Designing a minibinder against a putative pre-16S rRNA nuclease

The target is a putative pre-16S rRNA nuclease from Planctomycetota, possibly one domain of a larger protein. Its site combines acidic side chains, arginines and hydrophobic patches, spread over helices, strands and loops.

The target's sequence is MEGGMYDMRMRYLAIDFGDKRTGVAMGDDVLRIATPMDVVRTGSAVERERLLMKMIEAEEPDGLVVGVPLGRDGEVGDAAKKIMAYGESIGKRSGVEVHYIDERMTSVVADEQMAMTGLTHKQKKARRDALAAAAILKRFLDQLPG

The starting binder, 69 residues long, is PPEADLSPAERRRVRRRERARRDVRIYVEFLAEQLFLAYRAGRLSAEELREQLRQLEEEAIEEMRIIAQ

In silico complex, binder last:
Amino acid sequence: MEGGMYDMRMRYLAIDFGDKRTGVAMGDDVLRIATPMDVVRTGSAVERERLLMKMIEAEEPDGLVVGVPLGRDGEVGDAAKKIMAYGESIGKRSGVEVHYIDERMTSVVADEQMAMTGLTHKQKKARRDALAAAAILKRFLDQLPG
Amino acid sequence: PPEADLSPAERRRVRRRERARRDVRIYVEFLAEQLFLAYRAGRLSAEELREQLRQLEEEAIEEMRIIAQ
Repeated sequence: MEGGMYDMRMRYLAIDFGDKRTGVAMGDDVLRIATPMDVVRTGSAVERERLLMKMIEAEEPDGLVVGVPLGRDGEVGDAAKKIMAYGESIGKRSGVEVHYIDERMTSVVADEQMAMTGLTHKQKKARRDALAAAAILKRFLDQLPG
Repeated sequence: PPEADLSPAERRRVRRRERARRDVRIYVEFLAEQLFLAYRAGRLSAEELREQLRQLEEEAIEEMRIIAQ
């Protein structure tokens, strides 16, 4: 038995790869909200991919959304190439389709939202990374038809 | 028990809806926390905070309604 329209939705897990901190957000193409989930904390690319694989297995997303740090003119520099290689690796390992999103403006939004008091420096950093992943996902969801 | 009688497809649908509800709850909690912090920092008045929280609650109710369909 097929479910209703909501049961046909596509779920996405967004990844904001970082050298030591990687942000993760979840959302879908029906609700189109981007929920900041967690931050993977490791300086090891191997450990990072292992932890992300555990999250992908638990969340069962239909797609991955990877933010790419393009240059000022949209150029694919060394940082962007590295991130796309990470995306290709986890996409191949997980078997989940990977979408790339230009993240040039998303960090500005996250920084503005983190301009609040009452949090420790560590809490602000964690919030910023999760918000950046959510901004990446929101941009992707806003580009979808409907 | 009713859950024990569900097909794999039915169990997947139940699981996906549960995850969606969890995501909405986390989203609402996260944004509410940000609104309270902005209020305590003097970036929102009490009236603005109340209105923003009301709008957030209405959004969550509608999202839960969509998930239930």

The binder's first helix runs from the target's Asp7 and Glu60, across Thr35, to Arg127, while its second helix touches the target's Tyr6 and Leu31. Below, residues belong to the binder unless assigned to the target. Every structure and outcome here is computed, with nothing measured in an assay. Each design is compared with the best so far, called the working design.

We begin in the first helix with leucine in place of Tyr27, valine in place of Phe30 and tyrosine in place of Glu33. Tyr27 rests on the target's Ile33 and Thr35, Phe30 on its Pro36, Arg127 and Leu131, and Glu33 pairs with its Arg127. The computed verdict is strongly detrimental. No reliable pose emerges; shrinking two aromatic side chains while removing a salt bridge may cost too much at once.

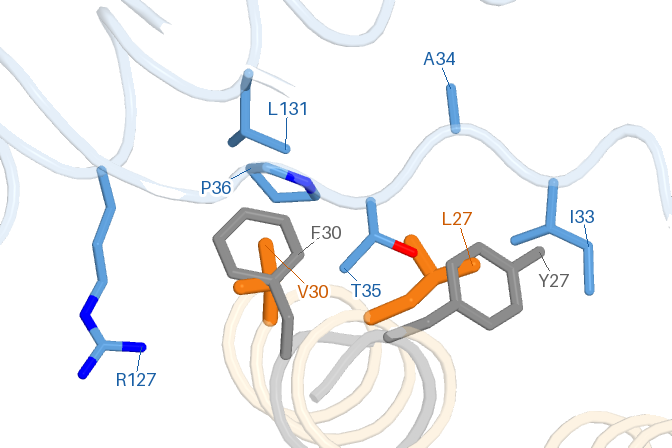
Valine in place of Phe30 and leucine in place of Tyr27 near the target's Ile33, Thr35 and Pro36, with old side chains gray, new ones orange and target residues blue. Here and below, any dashes link polar atoms that lie close in one sampled model; the text goes by what most predictions agree on, which may be fewer bonds.

Next come glutamate in place of Arg16, tryptophan in place of Ile26 and tyrosine in place of Glu33. Arg16 hydrogen-bonds to the target's Arg9 and pairs with its Asp62, Ile26 lies on its Thr35 and Met37, and Glu33 pairs with its Arg127. In silico, affinity falls sharply, and the binder cannot be placed with confidence. Repulsion from the target's Asp62, crowding by tryptophan and the missing Glu33 charge are all possible causes.

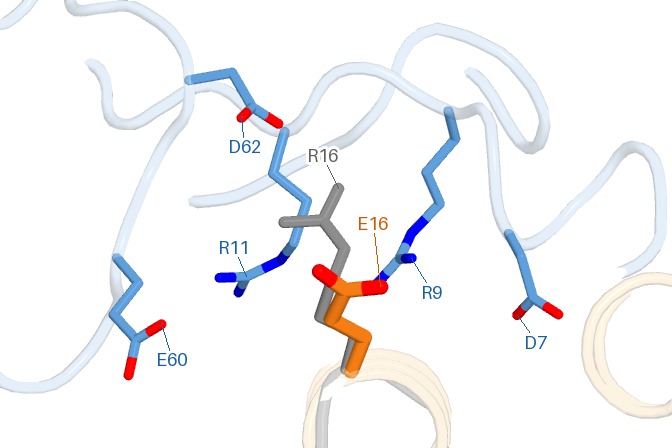
Glutamate in place of Arg16, overlaid on the earlier pose near the target's Arg9, Glu60 and Asp62.

Consider lysine in place of Arg19 and glutamate in place of Gln34. Arg19 reaches the target's Ala58 backbone and Glu60 but lies near its Arg11; Gln34 grazes its Arg127. The variant shows better predicted binding and becomes the working design. Lysine keeps the hydrogen bond and salt bridge without approaching the target's Arg11, and Glu34 pairs with its Arg127. Either improvement in charge matching could account for the gain.

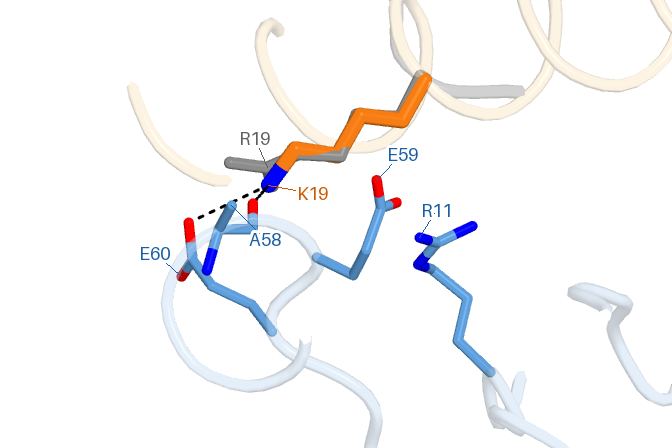
Lysine in place of Arg19, with the target's Arg11, Ala58, Glu59 and Glu60.

Now take histidine in place of Arg13, which lies against the target's Gly3 and Asp7, and aspartate in place of Phe30, which covers its Pro36 and Leu131. The predicted outcome is a loss of affinity. The binder docks differently, and neither new residue keeps a steady contact. Aspartate probably suits that hydrophobic patch poorly, and histidine lacks arginine's reach.

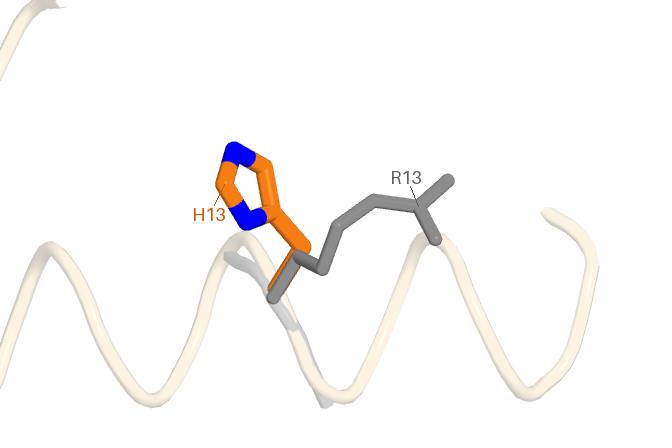
Histidine in place of Arg13, with the binders overlaid and no target residue drawn.

Another design has lysine in place of Arg15, arginine in place of Glu33 and methionine in place of Glu34. Arg15 pairs with the target's Glu60, and both glutamates with its Arg127. The model judges this very harmful. Lys15 loses its partner, Met34 touches the target's Met114, and Arg33 sits near its Arg127. Trading salt bridges for repulsion likely outweighs the new packing.

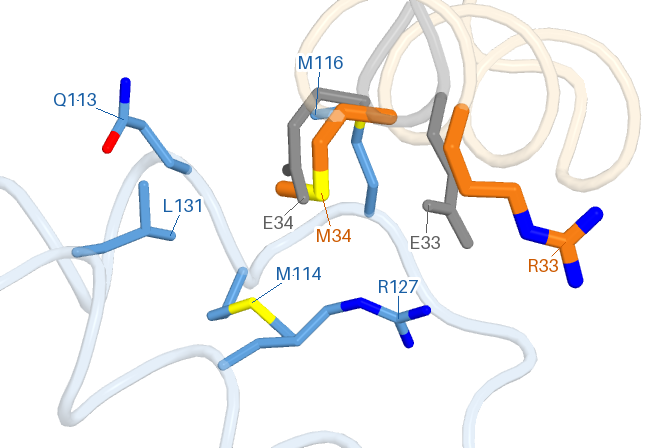
Methionine in place of Glu34 and arginine in place of Glu33, near the target's Met114 and Arg127.

We turn to asparagine in place of Arg16, glutamate in place of Asp23 and aspartate in place of Glu63. The old residues contact the target's Arg9 and Asp62, its Arg11 and Thr35, and its Leu31 and Ile33, respectively. Computed affinity is on par with the working design, which stays. Asn16 gives up the salt bridge but keeps a backbone hydrogen bond to the target's Arg9, Glu23 preserves the aspartate's contacts, and Asp63 still touches the target's Leu31. The charge at position 16 seems dispensable.

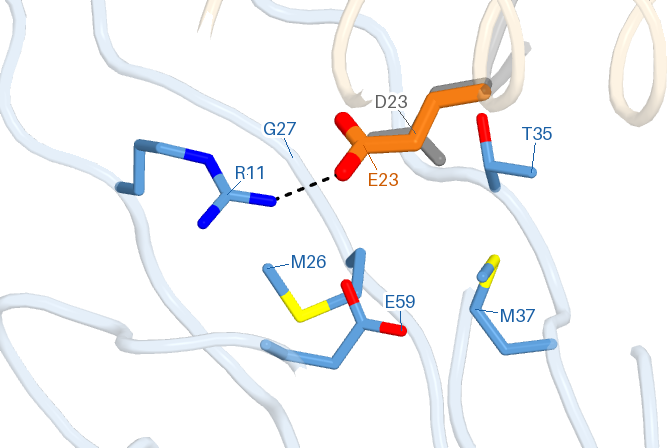
Glutamate in place of Asp23, with the target's Arg11, Met26 and Thr35.

Next are isoleucine in place of Glu34, a partner of the target's Arg127, and glutamine in place of Arg43, a loop residue brushing its Met116. Predicted binding is essentially unchanged, and neither replacement is kept. Ile34 makes only glancing contacts, while Gln43 settles against the target's Met116. Either that packing compensates, or the Glu34 salt bridge contributes little.

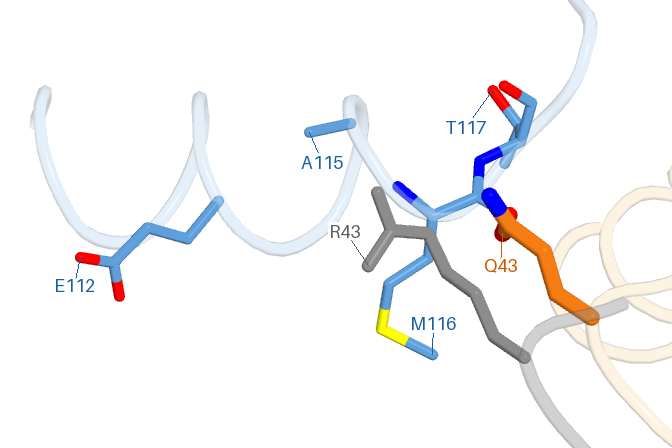
Glutamine in place of Arg43, near the target's Met116 and Thr117.

Consider alanine in place of Glu10, which has no steady target contact, and leucine in place of Ile66, which sits on the target's Tyr6 and Leu31 from the second helix. The prediction is a large loss of affinity, without a dependable pose. Side-chain branching at position 66 may matter, but the contacts do not explain so large an effect.

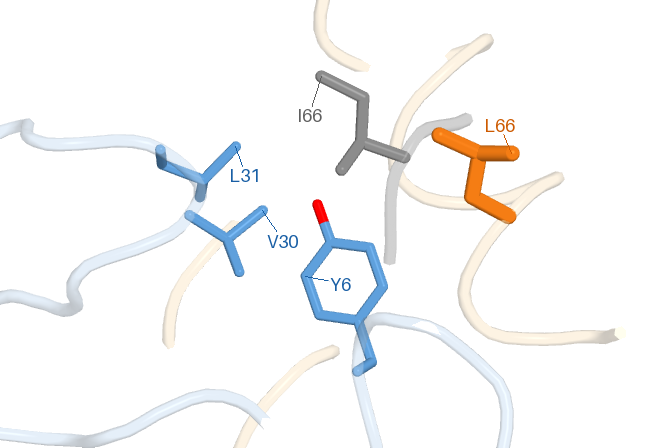
Leucine in place of Ile66, with the target's Tyr6, Val30 and Leu31.

Now we have isoleucine in place of Arg15, phenylalanine in place of Arg16 and valine in place of Phe30. The arginines pair with the target's Glu60 and Asp62, respectively, and Phe30 covers its Pro36. The computed verdict is severely detrimental, and no trustworthy pose results. Removing both positive charges beside an acidic patch is a plausible cause, though the replacements cannot be separated.

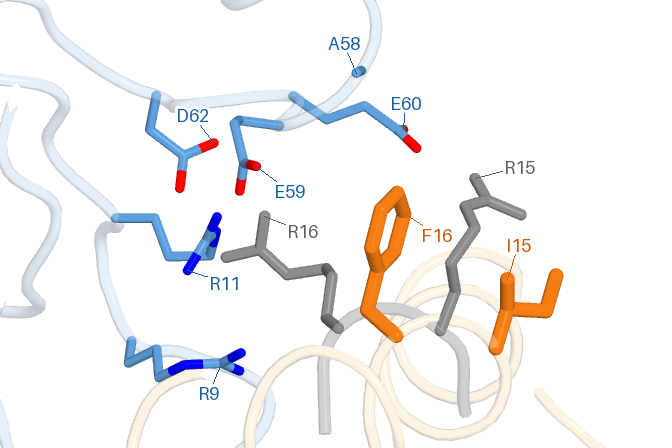
Phenylalanine in place of Arg16 and isoleucine in place of Arg15, overlaid on the earlier pose near the target's Glu60 and Asp62.

The next design carries glutamine in place of Arg12, which pairs with the target's Asp62, and histidine in place of Asp23, which engages its Arg11 and Thr35. In silico, affinity drops steeply, and the binder's position is uncertain. Both replacements remove a charge that complements the target, and histidine may also be too bulky there.

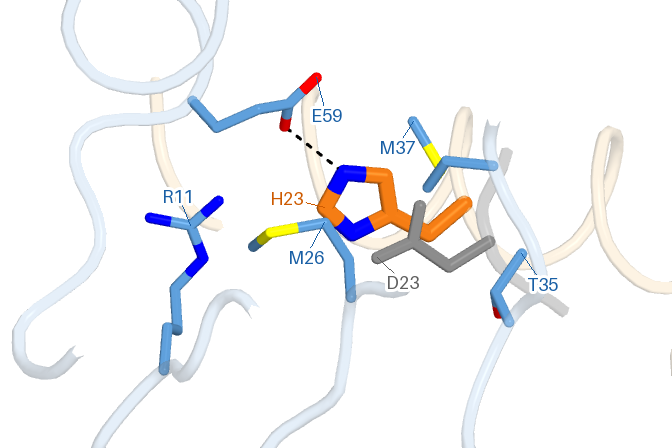
Histidine in place of Asp23, with the target's Arg11, Thr35 and Met37.

Take glutamate in place of the binder's Leu31, which has no steady target contact, and asparagine in place of Glu63, which touches the target's Leu31 and Ile33. The variant shows better predicted binding, and both replacements enter the working design. Glu31 remains out of contact, and Asn63 touches only the target's Leu31. A neutral amide may suit this hydrophobic neighbour better than an acid, but the contacts do not establish the cause.

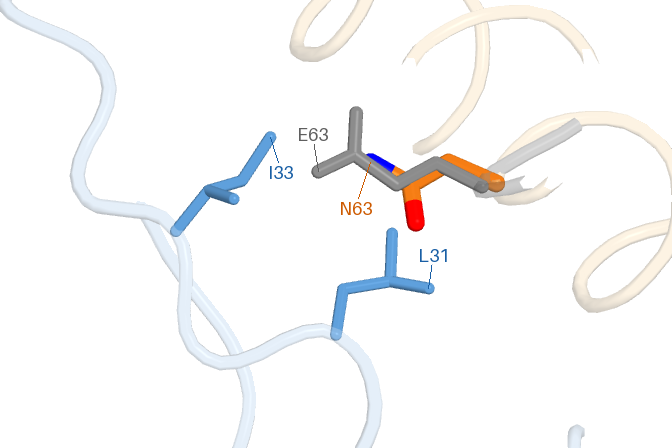
Asparagine in place of Glu63, with the target's Leu31 and Ile33.

Next come arginine in place of Lys19, aspartate in place of Arg22 and arginine in place of Tyr27. Lys19 hydrogen-bonds to the target's Ala58, Arg22 pairs with its Glu59, and Tyr27 rests on its Ile33 and Thr35. Affinity is expected to fall a long way. The binder adopts another pose, with all three positions disengaged. Since the starting binder accommodates Arg19, the charge reversal at 22 and the lost ring at 27 are likelier causes.

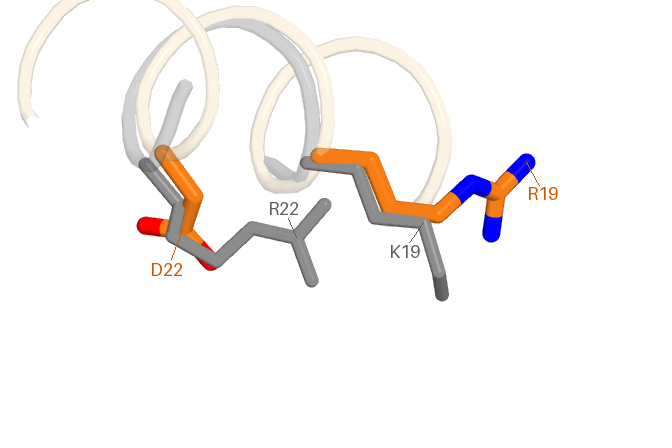
Aspartate in place of Arg22 and arginine in place of Lys19, with the binders overlaid and no target residue drawn.

We move to leucine in place of Arg15, valine in place of Arg16 and arginine in place of Glu33, whose salt-bridge partners are the target's Glu60, Asp62 and Arg127, respectively. The model finds this strongly detrimental. The pose shifts, Leu15 is out of contact, and the other two merely graze the target. Losing charge pairs at both ends of the interface probably unseats the helix.

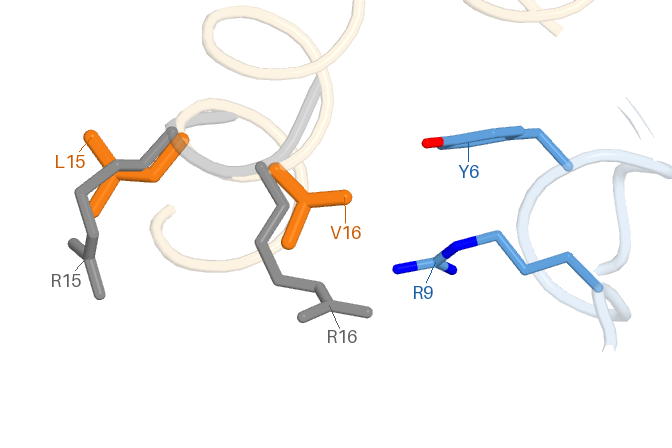
Valine in place of Arg16 and leucine in place of Arg15, with the binders overlaid near the target's Tyr6 and Arg9.

Consider glutamine in place of Glu33, methionine in place of Ile67 and arginine in place of Gln69. Glu33 pairs with the target's Arg127, Ile67 sits on its Tyr6 and Leu31, and the terminal Gln69 skims its residues 4 to 6. Computed affinity declines. Met67 keeps both contacts and Arg69 adds backbone hydrogen bonds, but Gln33 offers only a neutral hydrogen bond and Ile66 leaves the target's Tyr6. Those losses apparently dominate.

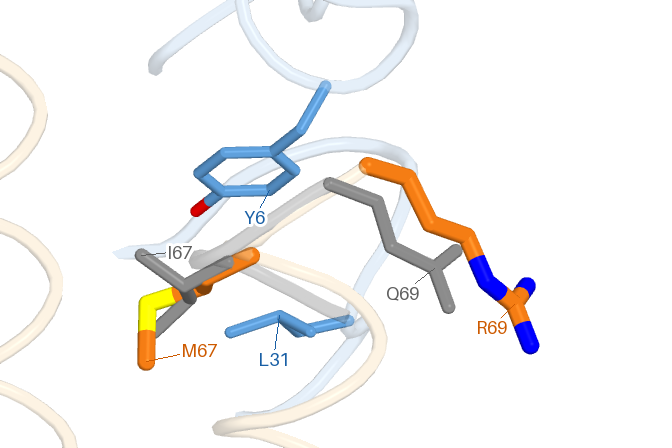
Methionine in place of Ile67 and arginine in place of Gln69, with the target's Tyr6 and Leu31.

Now take alanine in place of Val14, aspartate in place of Leu37 and proline in place of Asn63. Val14 has no steady target contact, Leu37 lies against the target's Thr117, Leu119 and Arg127, and Asn63 touches its Leu31. Predicted binding is much poorer. Asp37 loses the leucine's contacts, and Pro63 only brushes the target. Lost hydrophobic packing and proline's tendency to disrupt helices could both contribute.

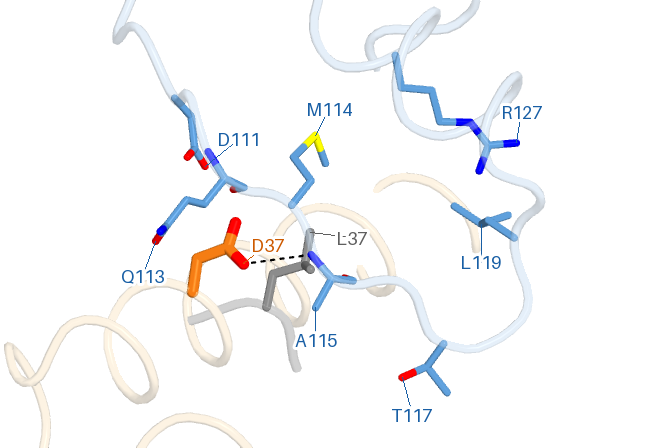
Aspartate in place of Leu37, near the target's Thr117, Leu119 and Arg127.

Another design has glutamine in place of Glu10, alanine in place of Arg17 and leucine in place of Ile67. Glu10 grazes the target's Met1, Arg17 pairs with its Asp7, and Ile67 contacts its Tyr6 and Leu31. The predicted outcome is weaker affinity. Leu67 keeps its contacts, but Gln10 and Ala17 have none, and Arg13 and Ala20 also lose packing. The Arg17 salt bridge may steady this stretch of helix.

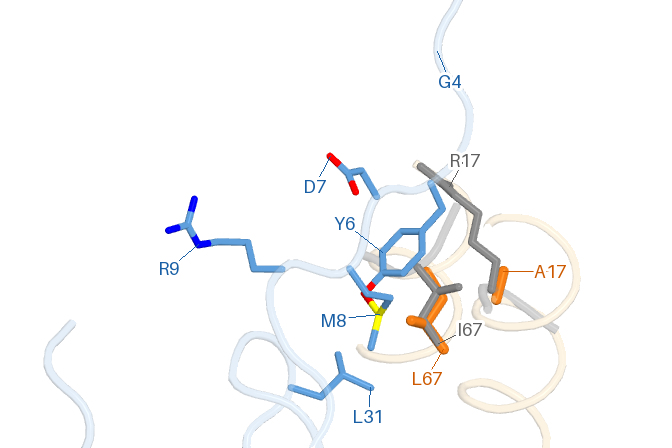
Leucine in place of Ile67 and alanine in place of Arg17, near the target's Tyr6, Asp7 and Leu31.

Next are alanine in place of Arg12, now paired with the target's Glu60 and Asp62, and glutamate in place of Asp23, which engages its Arg11 and Thr35. The computed verdict is highly detrimental. The pose shifts and both positions lose contact. Glu23 was tolerated earlier, alongside other replacements, so losing Arg12 is the stronger suspect.

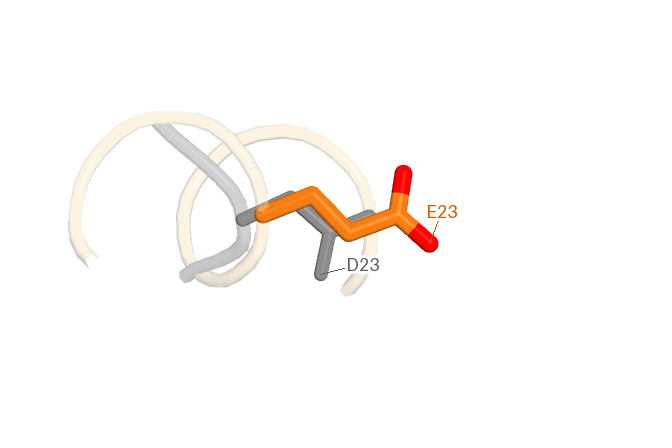
Glutamate in place of Asp23, with the binders overlaid and no target residue drawn.

Consider leucine in place of Arg16, valine in place of Phe30 and alanine in place of Glu34. Arg16 pairs with the target's Asp62 but lies near its Arg9, Phe30 covers its Pro36, Ala130 and Leu131, and Glu34 pairs with its Arg127. In silico, affinity improves, giving a new working design. Leu16 keeps the backbone hydrogen bond to the target's Arg9 and nestles against its Arg11 and Glu60. Val30 touches only the target's Pro36, Ala34 has no steady contact, and Asp23 loses its salt bridge. Relieving repulsion at 16 may help, though no replacement is isolated. Valine at 30 alone evidently does not explain the earlier losses.

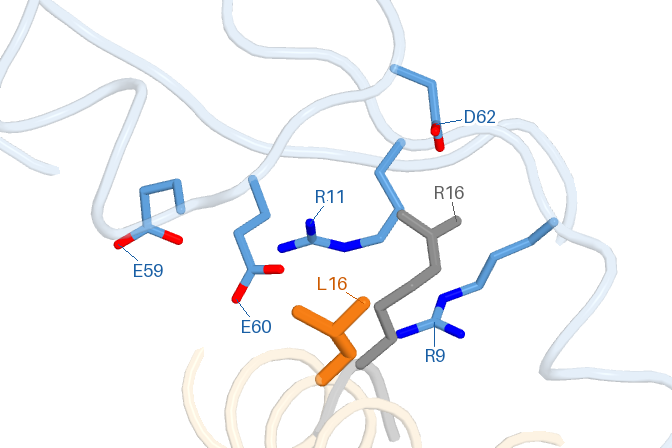
Leucine in place of Arg16, with the target's Arg9, Arg11 and Glu60.

Now we have glutamate in place of Arg13, which contacts the target's Met1, Gly3 and Asp7, and glutamate in place of Lys19, which hydrogen-bonds to its Ala58 backbone. The variant shows far poorer predicted binding. The binder docks differently, with neither glutamate in steady contact. The target's Asp7, Glu59 and Glu60 probably repel the new negative charges.

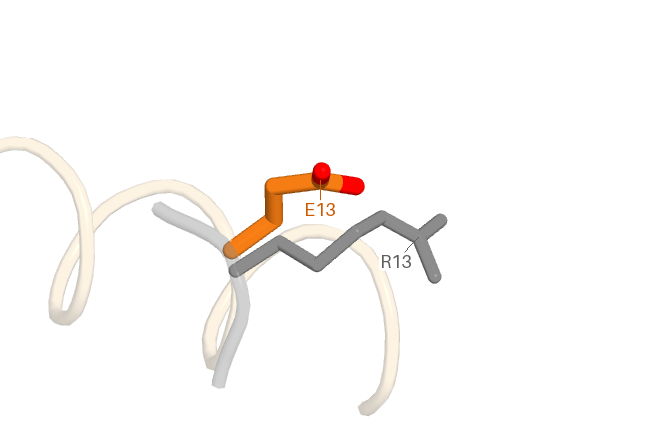
Glutamate in place of Arg13, with the binders overlaid and no target residue drawn.

The best design overall therefore carries Leu16, Lys19, Val30, Glu31, Ala34 and Asn63. Its interface is modelled with confidence, and its predicted binding is far better than the starting binder's.

Its sequence is PPEADLSPAERRRVRLREKARRDVRIYVEVEAEALFLAYRAGRLSAEELREQLRQLEEEAIENMRIIAQ

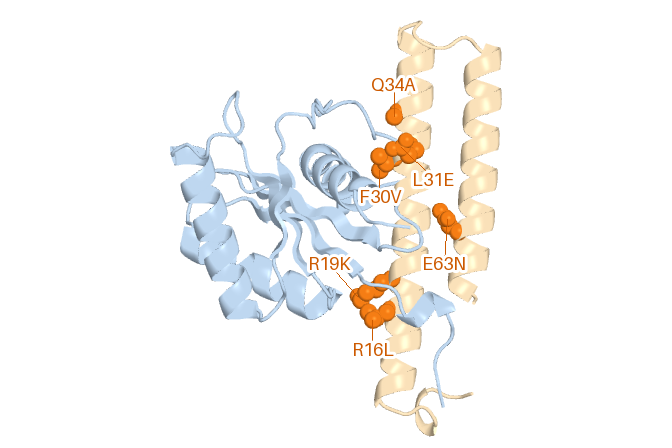
The final complex, with the target pale blue, the binder pale orange and side chains that differ from the start as orange spheres.

The predictions favor positive side chains facing the target's acidic residues: Arg12 and Arg15 at its Glu60, Arg13 and Arg17 at its Asp7, and Arg22 at its Glu59, with Lys19 reaching its Ala58 backbone. Position 16, beside the target's arginines, does well with leucine. Asp23, Ile26, Tyr27 and Val30 cover the target's stretch from Ile33 to Met37, and Leu37 adds hydrophobic contact with its Met114. The target's Arg127 favors an acidic partner, Glu29 in the final model; every design replacing Glu33 fares worse, whereas position 34 needs no charge. In the second helix, the predictions favor a neutral Asn63 and isoleucines at 66 and 67 against the target's Tyr6 and Leu31. Although the replacements always come in groups, the pattern argues against acids at 13, 19 or 22, arginine at 33, charges on the hydrophobic contacts at 27, 30 and 37, and proline within the second helix.